Engineer: Which surface of translation initiation factor IF-1 does this 76-residue minibinder cover?

Target: MAKKEDTIVLEGRVEELLPGMHFRVMLENGVPITAHLCGKMRMSNIRLLVGDRVTVEMSTYDLTKARVVYRHR

Starting binder: GSTFEFILRIRSEDTGKEYRVRVRIDLNTGRAILISESGEELEPRHRRIAYRFARFVLRPRAKREREREEEEEEHQ

Predicted complex (target, then binder):
């Protein structure tokens, strides 16, 4: 049971496109973060644009590692 | 206002259950108060996650961006 991992789940909007396929996302709680596309979305050639609504997951072990896992239509 | 408040959603990967924690931060002292939205007692691990996230939120944006850039350079 020591290997269980919890994930922080947040909603936000893409605020800025950054180099290296990273994105500044303004979270619904008013916090800006930097996130990258998860591997599944990257392999599917998903492109994010400013204003897109997204779901972001953050590792509880490293809060600097945030991933976009879903783009809302 | 001297307080900053938000809802933190934590999903347990082994059960899929989602927990909602209201985090209230006093901007003058930097203290965080955690309130379970479900009425259930917060598990110690969820308390730790909430406190760590509160500290992350209080860091200046420029500092958070520099820390991320430094990690990327270290993993070239």
């Amino acid at each position: 049971m020591a290997k269980k991992e919890d994930t922080i789940v947040l909603e936000g909007r893409v605020e800025e496109l950054l180099p290296g396929m990273h994105f500044r996302v303004m979270l619904e709680n008013g916090v800006p973060i930097t996130a990258h596309l998860c591997g599944k979305m990257r392999m599917s050639n998903i492109r994010l644009l400013v204003g897109d609504r997204v779901t972001v997951e953050m590792s509880t072990y490293d809060l600097t590692k945030a991933r976009v896992v879903y783009r809302h239509r | 206002g001297s307080t900053f408040e938000f809802i933190l959603r934590i999903r347990s990967e082994d059960t899929g259950k989602e927990y909602r924690v209201r985090v209230r931060i006093d901007l003058n002292t930097g203290r965080a108060i955690l309130i379970s939205e479900s009425g259930e007692e917060l598990e110690p691990r969820h308390r730790r996650i909430a406190y760590r996230f509160a500290r992350f939120v209080l860091r200046p944006r420029a500092k958070r961006e520099r820390e991320r850039e430094e990690e990327e350079e270290e993993h070239q």

Analyst: An exposed strand edge, which pairs with the binder's first strand, and a neighboring hydrophobic patch beneath the binder's helix. All structures and outcomes here are predicted, not measured. Each mutant is built on and compared with the template, the best design so far. Residues are the binder's unless called the target's.

Engineer: What about R9→S, E65→D and R68→S? R9 pairs with target V9 and salt-bridges target E11, E65 has no steady partner, and R68 grazes target T64.

Analyst: The calculation disfavors this mutant. S9 keeps the backbone pairing but loses the salt bridge, the likeliest cost.

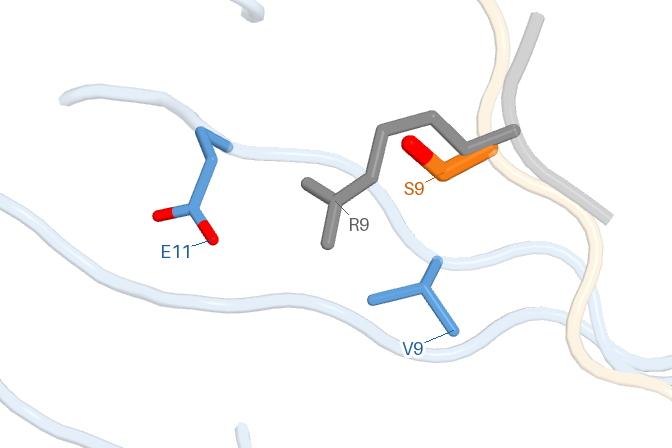
R9→S beside target V9 and E11, with the old side chain gray, the new orange and target residues blue. Each close-up shows one of several predicted models, with close polar atoms joined by dashes; the text counts only contacts that most of the models share.

Engineer: And E13→Q with R61→V? E13 touches target E5 and hydrogen-bonds to target T7; R61 lies against the like-charged target R24.

Analyst: The calculation is indifferent. Q13 keeps its hydrogen bond and spreads along target K4 to T7, while V61 loses contact. Relieved repulsion may offset lost packing.

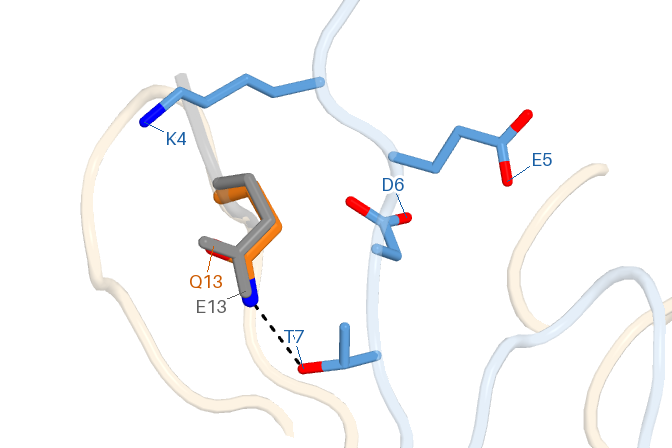
E13→Q beside target K4, E5, D6 and T7.

Engineer: What of R45→Q and F56→H? R45 salt-bridges target D6, and F56 rests on target I33, M58 and L63.

Analyst: This mutant is strongly favored and becomes the template. Q45 only grazes target D6 and H56 has no steady contact, but F6 moves onto target L10 and L27, and E5 gains a backbone hydrogen bond to target N29. The strand may seat better, though neither mutation can take sole credit.

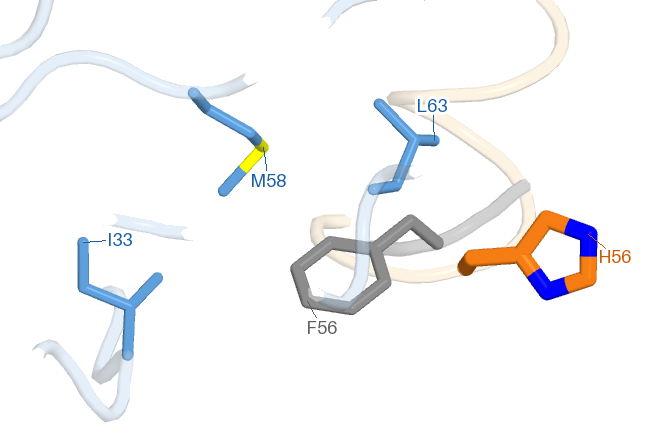
F56→H beside target I33, M58 and L63.

Engineer: How about I49→V, R52→H and F53→Y? I49 touches target I8 and T60, R52 target L63, and F53 target I8, L10 and M58.

Analyst: They are strongly disfavored. No reliable binding arrangement emerges, perhaps because three contacts with the hydrophobic patch change together.

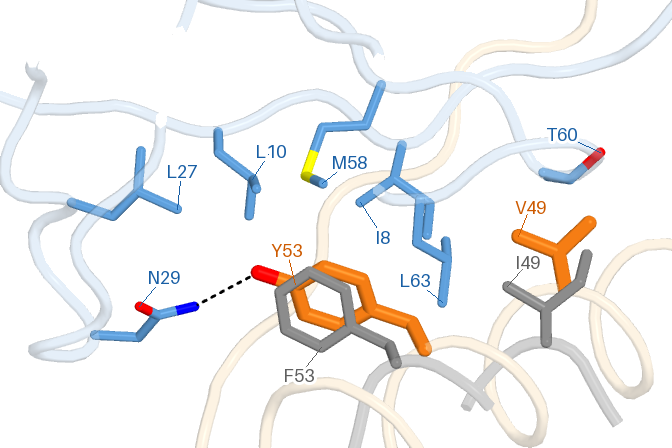
F53→Y and I49→V near target I8, L10, M58 and T60.

Engineer: And R64→Q with R68→E, where neither arginine steadily touches the target?

Analyst: The calculation has no preference, so the template stays. The replacements also lack partners, which probably explains the tolerance.

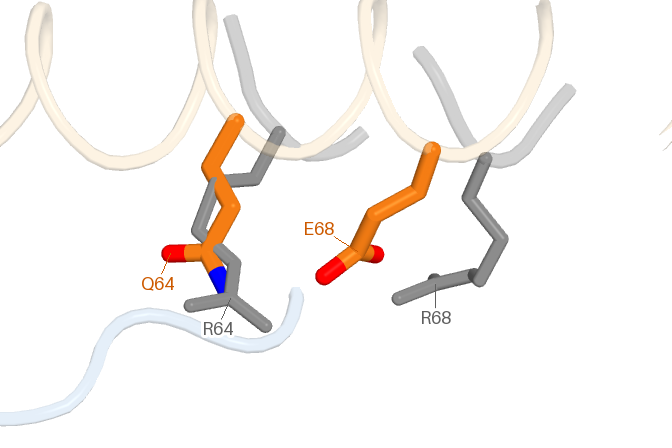
R64→Q and R68→E, with no target residue close enough to draw.

Engineer: What about I7→K, E13→G and F53→Y? I7 has no steady contact, E13 bonds to target T7, and F53 covers the hydrophobic patch.

Analyst: This combination is disfavored. K7 grazes target L10, G13 makes a backbone hydrogen bond to target D6, and Y53 bonds to target N29. F4 loses target N29 and V31, so the added hydroxyl may disturb nearby packing.

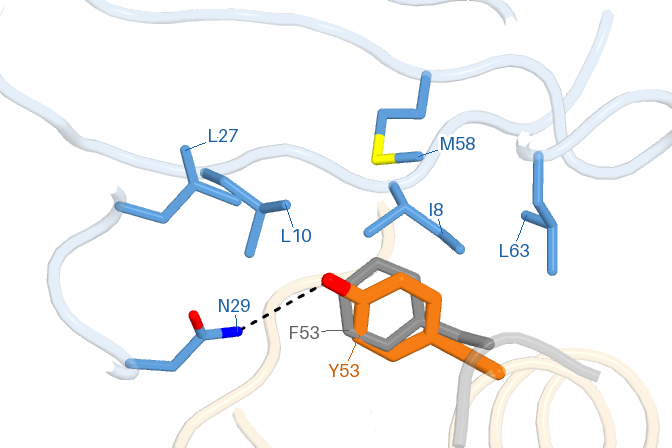
F53→Y near target I8, L10, N29 and M58.

Engineer: Suppose E13→G comes with R52→H and L58→R? The old residues touch target E5 and T7, target L63, and target V31, respectively.

Analyst: The calculation strongly disfavors that. G13 bonds to target D6 and H52 keeps target L63. R58 reaches target E15, M26 and G30, but the binder shifts. Its new salt bridge to target E15 may not repay lost hydrophobic packing and proximity to the positive target R24.

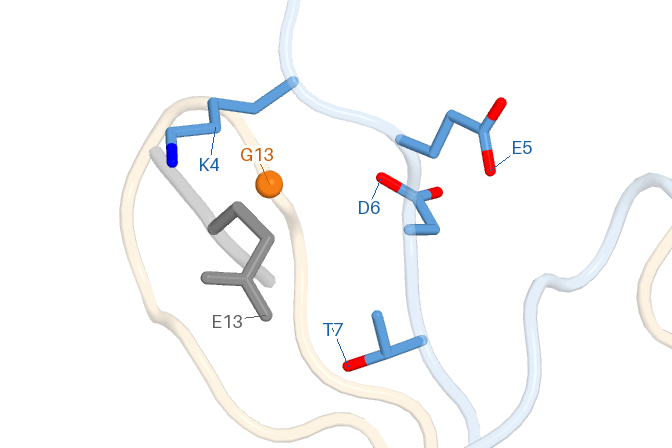
E13→G beside target K4, E5, D6 and T7.

Engineer: And F6→H, E13→R and D14→W? F6 contacts target L10, L27, E28 and V31, E13 bonds to target T7, and D14 grazes target K4.

Analyst: They are disfavored. H6 trades its broad packing for a hydrogen bond to target N29, plausibly a poor exchange. W14 leans on target K4, but R13 loses target T7, and R11 loses its salt bridge to target E57.

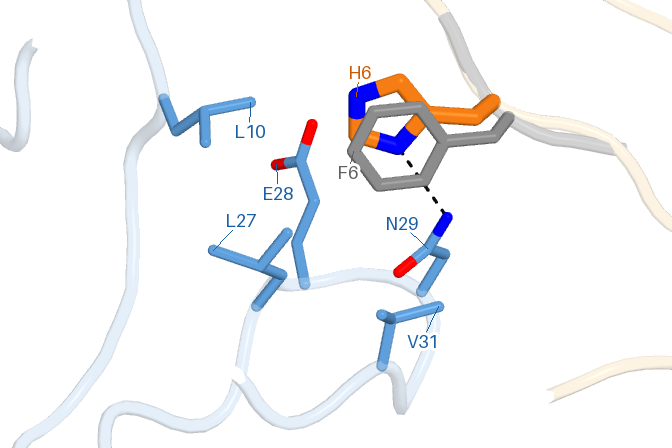
F6→H near target L10, L27, N29 and V31.

Engineer: What of F4→N and Q45→G? F4 lies on target N29 and V31, while Q45 brushes target D6.

Analyst: The template is favored over this mutant. Neither replacement holds a contact, and F6 loses target E28 and V31. Asparagine probably leaves hydrophobic surface uncovered, and glycine may loosen the helix.

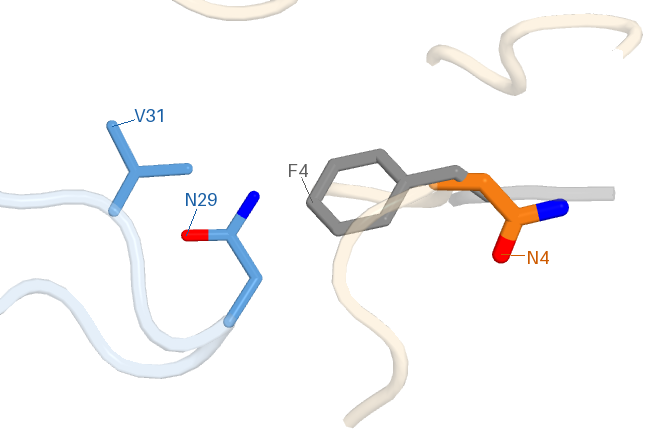
F4→N beside target N29 and V31.

Engineer: How about F4→V, H46→I and F53→Y? F4 covers target V31, H46 hydrogen-bonds to target D6, and F53 sits on the patch.

Analyst: These are heavily disfavored, with no dependable placement of the binder. Losing a ring and a hydrogen-bonding group while adding a hydroxyl may be too much.

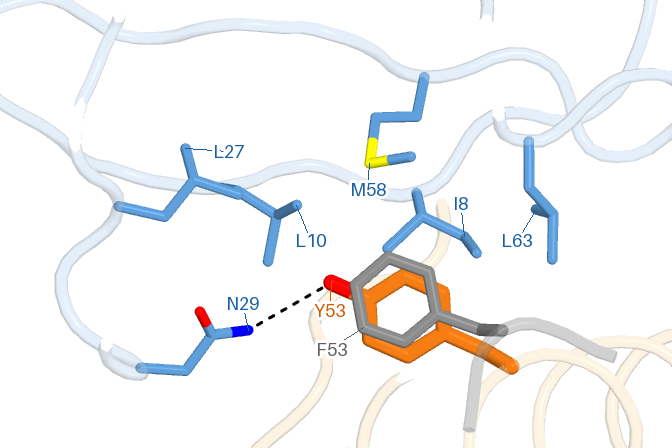
F53→Y near target I8, L10, L27 and M58.

Engineer: And E13→N with F53→Y, changing the partners of target T7 and of target I8, L10 and M58?

Analyst: The calculation disfavors the pair. N13 touches target K4 and makes a backbone bond to target D6. Y53 leaves target M58 and bonds to target N29, while F4 again loses its contacts, a possible cause.

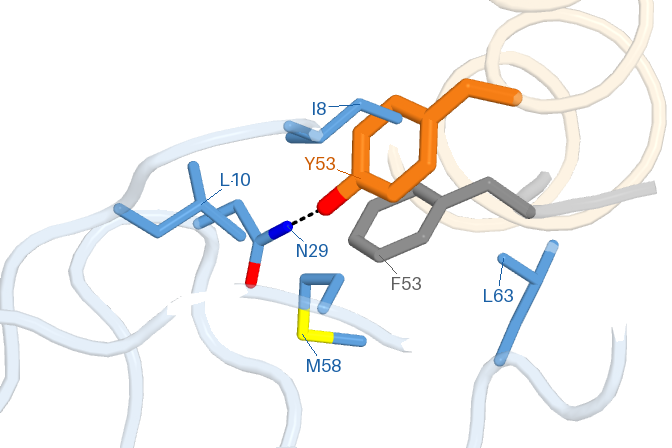
F53→Y near target I8, L10, N29, M58 and L63.

Engineer: What about I10→M and R61→K? I10 touches target D6; R61 rests on target V31 and bonds to the backbone of target G30.

Analyst: This mutant is disfavored. M10 only skims target T7 and I8. K61 keeps target V31 but loses the hydrogen bond, perhaps lacking arginine's reach.

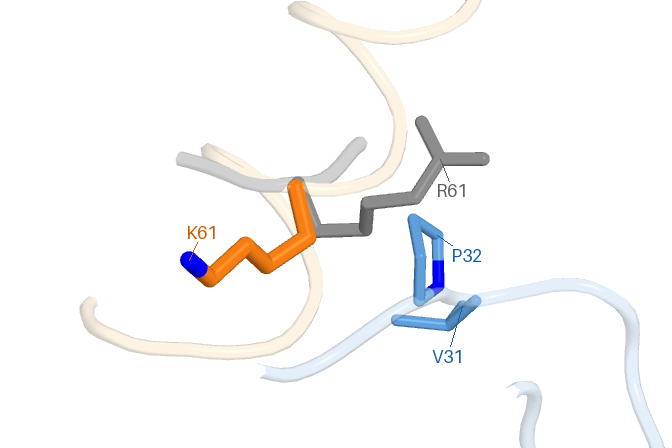
R61→K near target V31 and P32, with the old binder laid onto the new pose.

Engineer: And F4→W, R52→H and L58→A? F4 and L58 both touch target V31, and R52 touches target L63.

Analyst: They are disfavored by a wide margin. W4 and H52 keep those partners, A58 hardly reaches its own, and F6 leaves target L10 and L27. The altered side-chain sizes may spoil the fit.

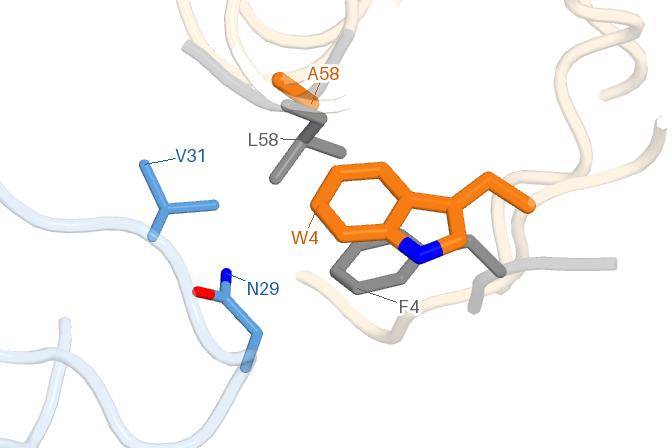
F4→W and L58→A beside target N29 and V31.

Engineer: What of E13→G, L58→I and R64→Q? E13 contacts target E5 and T7, L58 meets target V31, and R64 has no steady partner.

Analyst: The calculation favors this mutant, making it the template. G13 forms its backbone bond to target D6, I58 brushes target N29 and V31, and Q64 stays free. Some strand contacts disappear, so the contacts do not clearly explain the gain. G13 also occurs in disfavored mutants and cannot be credited alone.

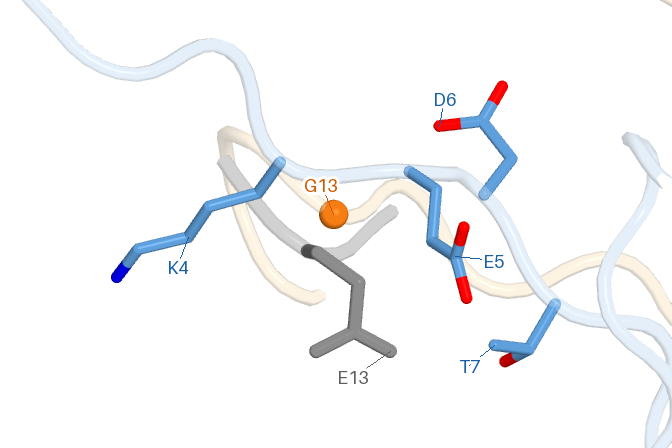
E13→G beside target K4, E5, D6 and T7.

Engineer: How about L8→M with F53→Y? Both old residues touch target I8, and F53 also meets target L10 and M58.

Analyst: The pair is disfavored. Both replacements keep the same partners, so the contacts leave this unexplained.

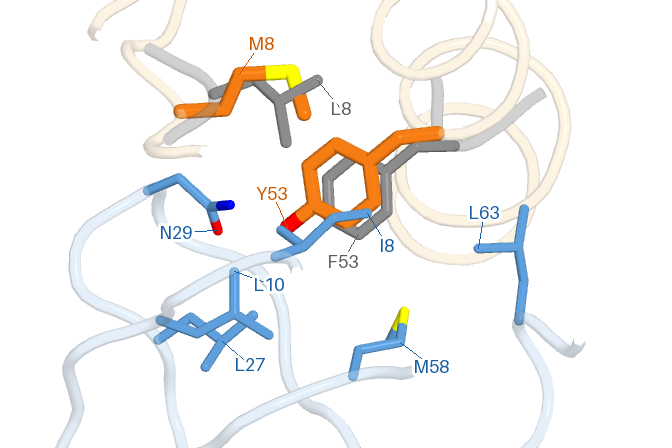
F53→Y and L8→M near target I8, L10 and M58.

Engineer: And F4→V, F53→Y and I58→R? F4 covers target V31, F53 covers the patch, and I58 grazes target N29 and V31.

Analyst: The calculation strongly disfavors them. The binder shifts, V4 and R58 hold no contacts, and Y53 bonds to target N29. Lost hydrophobic cover around target V31 probably contributes.

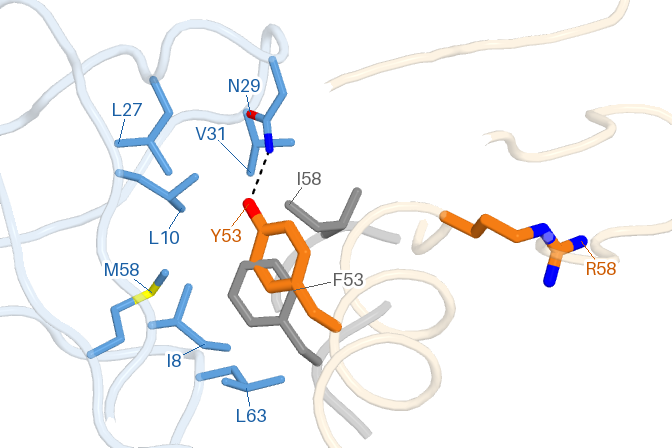
F53→Y and I58→R near target L10, N29, V31 and M58.

Engineer: Which design is best overall?

Analyst: The one carrying R45→Q, F56→H, E13→G, L58→I and R64→Q. It is strongly favored over the start, with a confidently predicted interface.

Final binder: GSTFEFILRIRSGDTGKEYRVRVRIDLNTGRAILISESGEELEPQHRRIAYRFARHVIRPRAKQEREREEEEEEHQ

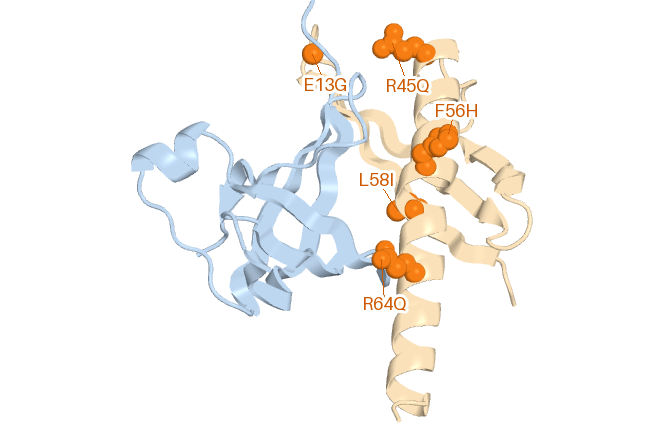
The final complex, with the target pale blue, the binder pale orange and changed side chains as orange spheres.

Engineer: What does this target want from a binder?

Analyst: The predictions favor a strand whose R9 and R11 pair with the backbone of target V9 and T7 while salt-bridging target E11 and E57. They favor hydrophobic L8, I49 and F53 over the patch around target I8, L10 and M58, with F4 on target V31 and leucine or isoleucine at binder position 58. H46 and G13 hydrogen-bond to target D6, while R52 and R61 lie against target L63 and V31. Binder positions 64 and 68 tolerate polar replacements.

They disfavor every mutant that replaces F4 or carries Y53, H52 or R58, although none of those mutations appears alone. Preserving nonpolar packing looks more useful here than adding a hydrogen bond or salt bridge at its expense.